The starting design was a 79-residue helical minibinder, modelled against the ATP-binding protein of a bacterial phosphonate ABC transporter.

Target sequence: MIETRALHVAFRGQSALHDVNLQLGPGFTAIIGPSGAGKSTLMRAINGLVPATSGQVLLGGEGLGRPGSGLLRRQQRQLGMVFQQFNLVRRLSALDNVLLGRLGAVNPVLGALGIVPRAERAYALHLLERVGLADHAWKRADQLSGGQQQRVGVARALAQQPRVILADEPISSLDPRSASEVMELLRDIQERDGIAIVANLHFLYTVREYAARVVALKAGQLVFDGHPGQLDRALVHELYDHDPPAAPEGSPPQPPLNFVPAGSRRPPA

Starting binder: MSVEELASIPVEEFREMLRSGKISRQQAEAVIIYLAKTGNVNGAIMLLAEFDVFADERMDEEDRKVLYSVLRRLSRMLR

Folding the sequences together gives this model.
Amino acid sequence: MIETRALHVAFRGQSALHDVNLQLGPGFTAIIGPSGAGKSTLMRAINGLVPATSGQVLLGGEGLGRPGSGLLRRQQRQLGMVFQQFNLVRRLSALDNVLLGRLGAVNPVLGALGIVPRAERAYALHLLERVGLADHAWKRADQLSGGQQQRVGVARALAQQPRVILADEPISSLDPRSASEVMELLRDIQERDGIAIVANLHFLYTVREYAARVVALKAGQLVFDGHPGQLDRALVHELYDHDPPAAPEGSPPQPPLNFVPAGSRRPPA
Amino acid sequence: MSVEELASIPVEEFREMLRSGKISRQQAEAVIIYLAKTGNVNGAIMLLAEFDVFADERMDEEDRKVLYSVLRRLSRMLR
Repeated sequence: MIETRALHVAFRGQSALHDVNLQLGPGFTAIIGPSGAGKSTLMRAINGLVPATSGQVLLGGEGLGRPGSGLLRRQQRQLGMVFQQFNLVRRLSALDNVLLGRLGAVNPVLGALGIVPRAERAYALHLLERVGLADHAWKRADQLSGGQQQRVGVARALAQQPRVILADEPISSLDPRSASEVMELLRDIQERDGIAIVANLHFLYTVREYAARVVALKAGQLVFDGHPGQLDRALVHELYDHDPPAAPEGSPPQPPLNFVPAGSRRPPA
Repeated sequence: MSVEELASIPVEEFREMLRSGKISRQQAEAVIIYLAKTGNVNGAIMLLAEFDVFADERMDEEDRKVLYSVLRRLSRMLR
């Protein structure tokens, strides 16, 4: 279980999160909100990548450990990250990228004996098979399609053996078919492994298809927490009313939810 | 800024500081290794991927030497 209590985060005097109070449990939770609402900041604060200015983040009922502590190290291992632009090391193979997820999890005694890398390699290959990339294990990350790179990113997160995967816009850079494949993979992980998924998602269609719970941020504040079925048009319009222009610079465009339905080509029911 | 302080900044700020020269290649290496040694896998991965892009864009031999040094050190941590 993840909990925030009166969480504030500020950078260079600019406030990014204001008094955020929430509890994230098992299942699939979507985080939504306009650009600049604090969604990525919240995920990074939960993962200890960004320190709270005030308030607390609790993991399993324990506050985050101090920087460099064994407690924080154990807490951070339980939180896998999947990134919008993959954040693979481009010159490393898919296999080597997955192996980066094993940093800090190696048994010190076994590591000192030099026997861990073979077992770690076999485990990483198993995870690549799980995400459908066994035949691509030895390819450099920059030789993979965006969809394949994201699946390597998911396998890398799984390599941490986490309790939660925090997915920061996991499909925003992907074509619709690849996006569907990544979302189905995340659903499968949640259903089969019981790993909680917390995903920053852009399109309400995706939220309604995959999430059991929705948390909405606006201007660094929590403004909704509930079931996706409670998101009506008035609420959505209020949430995005005063947003900056459509996508931040550098984000690939994505089709809006109801713009061009794939159903124009669906087989009949 | 200390290694701990640098390890706590957002990746976008790290990128800007790296490009502007406010942090050195040696500082970037130190931060990535610190994150890995303290078990912050996601932080280490984020900054390593960012430095990989930076080193490639600059085409600077010293940046590439630092990148390979980081990769070698991380590989030893997995052995």

Helix 4 of the binder formed the center of the interface. Its V41, I45 and M46 lay against a largely nonpolar target surface including L49, F83, L100 and L103, while its D52 and D56 paired with target R91 and R90, respectively. Helix 5 added leucine contacts around target L92 and L103, and helix 2 made salt bridges to target R12 and R44. All structures and outcomes described here came from computational prediction, and none was measured. Swaps always refer to binder residues, and each mutant was built from, and compared with, the best design so far.

The first mutant, N42D, was predicted to leave binding about the same and was not kept. Like asparagine, aspartate hydrogen-bonded to target N47 and the M81 backbone, though the bond to the L79 backbone disappeared. A small polar side chain of either kind seemed acceptable here.

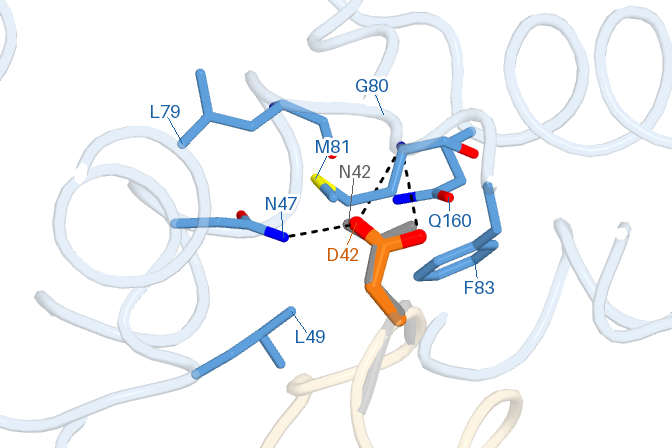
N42D beside target N47, L79 and M81, with the old side chain gray, the new one orange and target residues blue. Here and below, any dashes link polar atoms that lie close in one sampled model; the text follows the consensus of the predictions, so the two can differ.

With T38S and N42L together, the modelled interface deteriorated. Leucine touched target L49, M81 and F83 but gave up the hydrogen bonds of N42, while S38 traded target G68 for R73. Covering polar target groups without a partner may have been costly, though neither swap was tested alone.

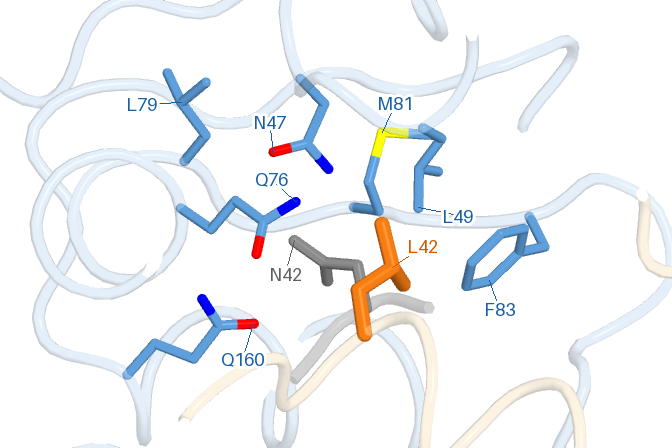
N42L among target N47, L49, M81 and F83.

E4I with I45R was predicted to destabilize the complex severely, leaving no reliable binding arrangement. Binder E4 had made no lasting contact, whereas I45 had rested against target L100 and R156. Arginine at 45 was the likelier culprit, since it would bring positive charge next to a leucine and another arginine.

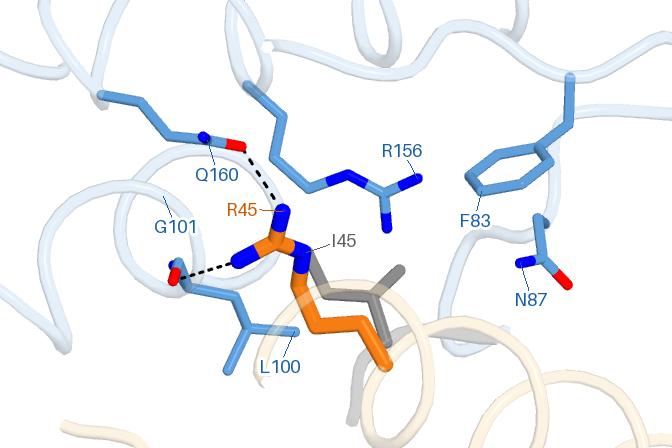
I45R with target L100 and R156.

The pair V41P and M77L was predicted to diminish binding sharply. Valine had reached target G101, L103 and Q160, but proline kept only Q160. Position 77 exchanged glancing contacts with target L103 and V106 for one with A112. Lost packing at 41 plausibly contributed.

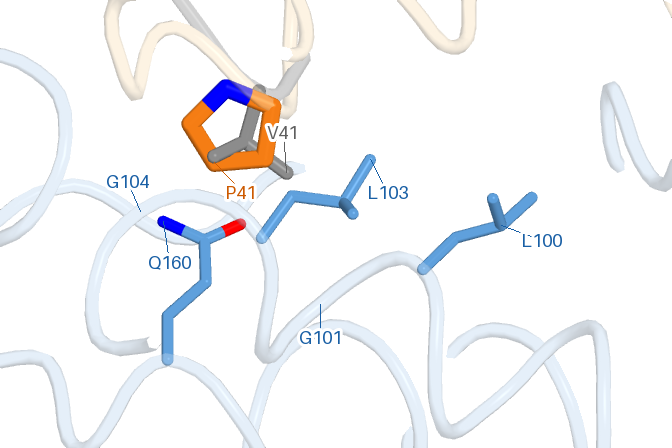
V41P near target G101, L103 and Q160.

R64E was predicted to boost binding and became the best design so far. The arginine had no stable partner, whereas glutamate formed a salt bridge with target R91. Turning a like charge into an opposite one apparently outweighed the loss of binder Y68's hydrogen bond to R91.

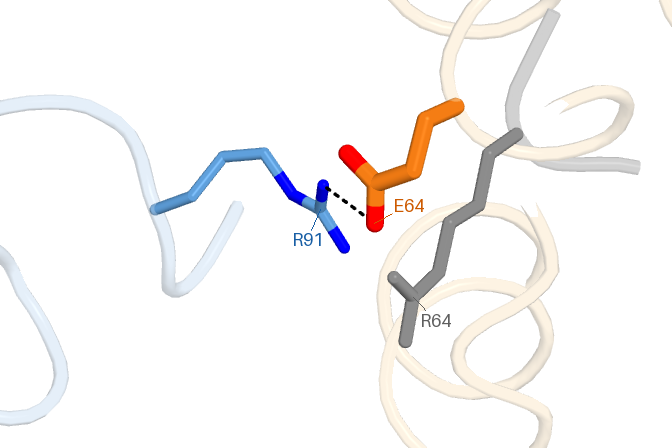
R64E and target R91.

The modelled interface deteriorated with L74M. Leucine had sat against target L103, while methionine only grazed L100 and L103. The branched side chain probably fitted better, and contacts gained near target F11 and P51 did not compensate.

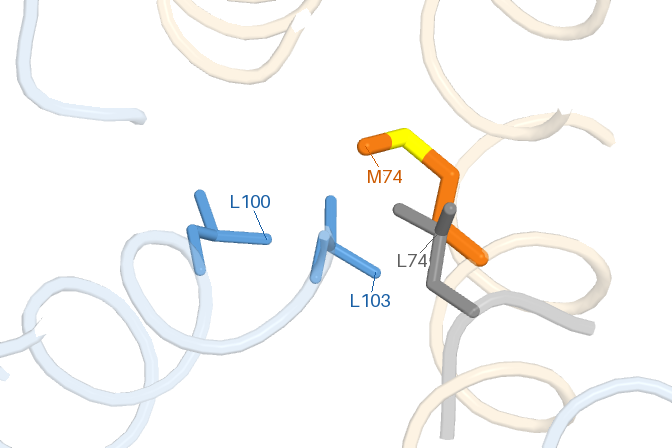
L74M beside target L100 and L103.

Combining A55L with L78T was predicted to destabilize the complex greatly. Position 55 only brushed target R91 before and after. L78 had lain against target R102 and L103, but the smaller, polar threonine met V106 and P108 instead. The binder shifted and its E64 lost the bridge to target R91, suggesting that L78 had helped anchor helix 5.

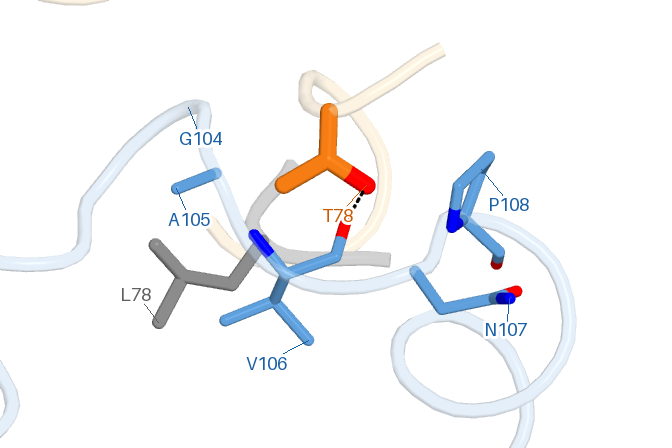
L78T near target V106 and P108, with the old binder overlaid on the new pose.

D52E was predicted to stabilize the complex and was carried forward. Glutamate kept the salt bridge to target R91 and hydrogen-bonded to the backbone of both R90 and R91, lying along both residues as well as V89. Binder D56 also gained a bridge to R91. The extra methylene probably let the acid settle more fully into this target loop.

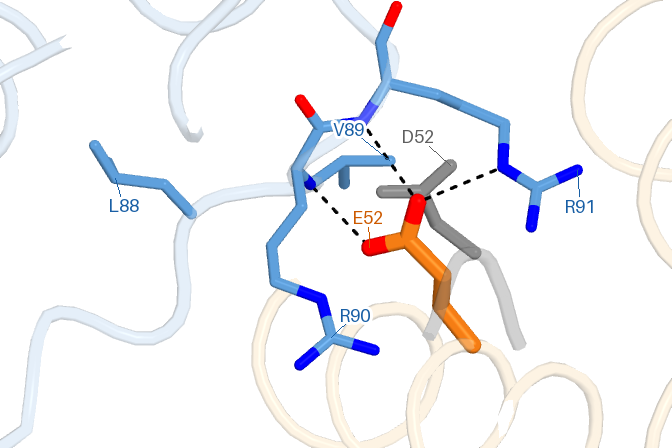
D52E at target V89, R90 and R91.

Predicted binding fell steeply for S8L with E52R. Arginine gave up the glutamate's hydrogen bonds and salt bridge and placed positive charge near target R90. The binder moved, with position 8 leaving the fringe of target L49 and P51 for P67. Charge reversal was the likely cause, although it was not isolated.

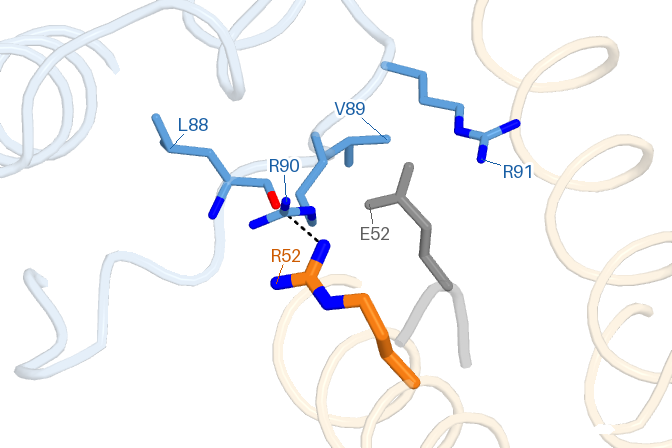
E52R beside target R90 and R91.

For M17R with E61P, the modelled interface improved, and both swaps were kept. Neither original residue had a persistent target contact. P61 still had none, and R17 came near target R12, a like charge. Binder K37 gained a backbone hydrogen bond to target R73, and binder M46 gained contact with target L49, but the contacts did not clearly explain the result.

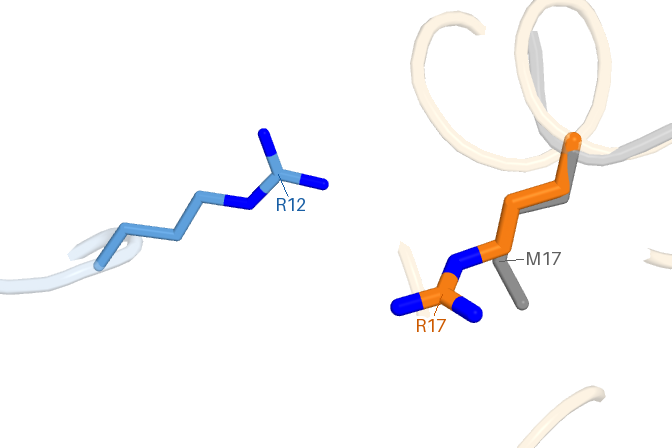
M17R and target R12.

P10F plus K37N was predicted to diminish binding. Phenylalanine retained proline's contact with target F11 and added V50 and P51, while position 37 kept its backbone bond to target R73. However, binder S8 lost target P51, and binder N40 lost a backbone bond to target Q76. The larger ring may have displaced its neighbors.

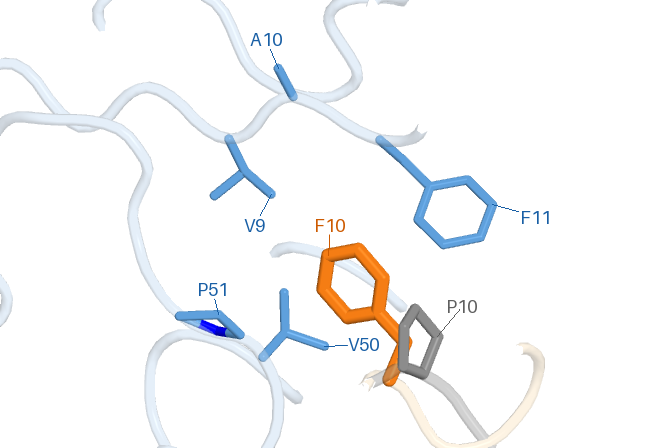
P10F among target F11, V50 and P51.

The modelled interface deteriorated badly with Y34M and I45M. Position 34 lost its faint contact with target P67 and G68. M45 still met target L100 and R156, but binder N42 lost its bond to the target M81 backbone. These modest changes did not account well for so large a drop.

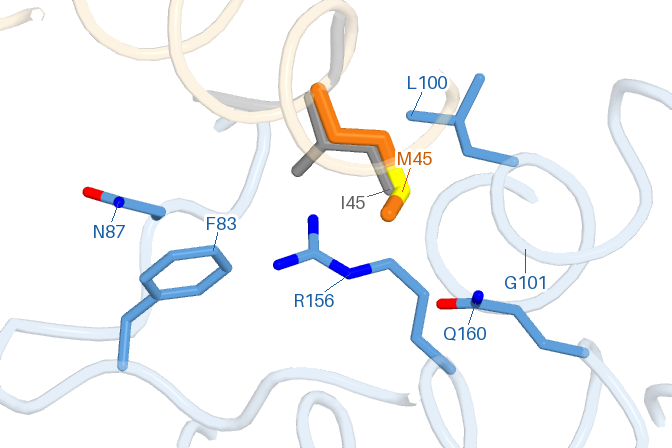
I45M with target L100 and R156.

E52W alone was predicted to destabilize the complex drastically, and no dependable placement of the binder emerged. A bulky, neutral ring presumably could not replace the carboxylate that had engaged target R91 and the adjoining backbone.

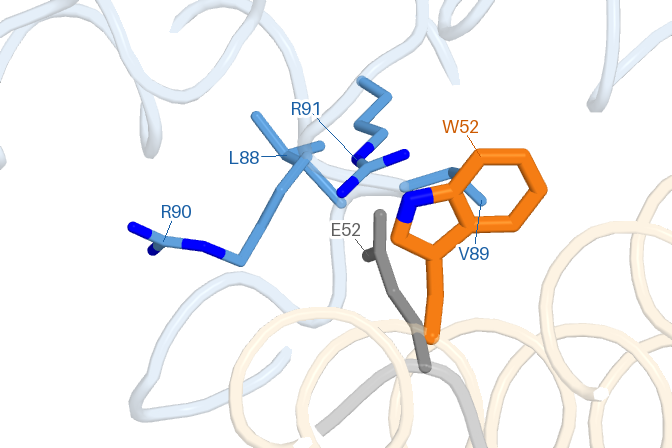
E52W at target V89, R90 and R91.

V53N with A55V was predicted to boost binding, and both were retained. Neither position had made a regular contact before. N53 now hydrogen-bonded to target R90, V55 grazed target R91, and binder L71 gained contact with target V89. The new polar bond may have helped, but the two swaps shared the credit.

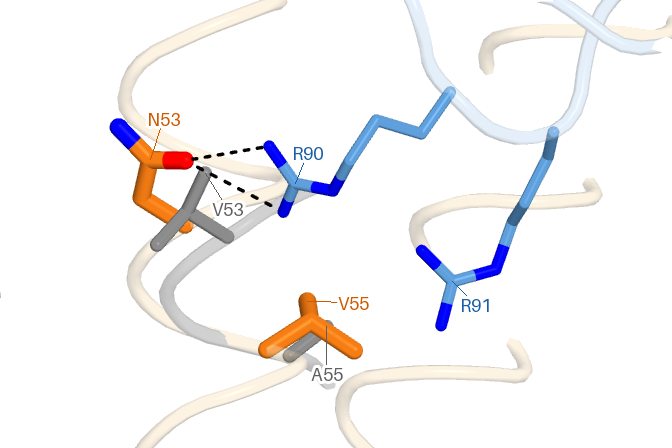
V53N and A55V near target R90 and R91.

That mutant was the best overall, carrying M17R, D52E, V53N, A55V, E61P and R64E. Its interface was modelled with confidence, and it was predicted to bind far better than the start.

Final binder: MSVEELASIPVEEFRERLRSGKISRQQAEAVIIYLAKTGNVNGAIMLLAEFENFVDERMDPEDEKVLYSVLRRLSRMLR

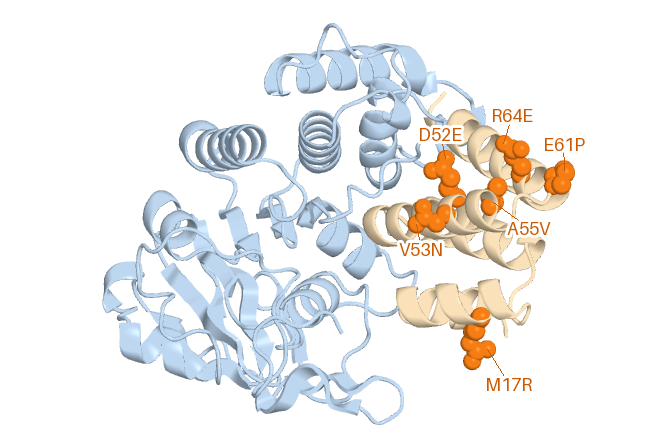
The final complex, with the target pale blue, the binder pale orange and side chains that differed from the start as orange spheres.

The predictions favored a binder that met target R90 and R91 with acidic and polar side chains: glutamate at 52 and 64, supported by D56 and N53. They also favored keeping branched nonpolar residues at binder positions 41, 45, 74 and 78, facing the target surface around L100 and L103, and a small hydrogen-bonding residue at 42. The clearest things to avoid were tryptophan at 52 and methionine at 74. Evidence from paired swaps also argued against arginine at 52, arginine or methionine at 45, proline at 41, leucine at 42 and threonine at 78.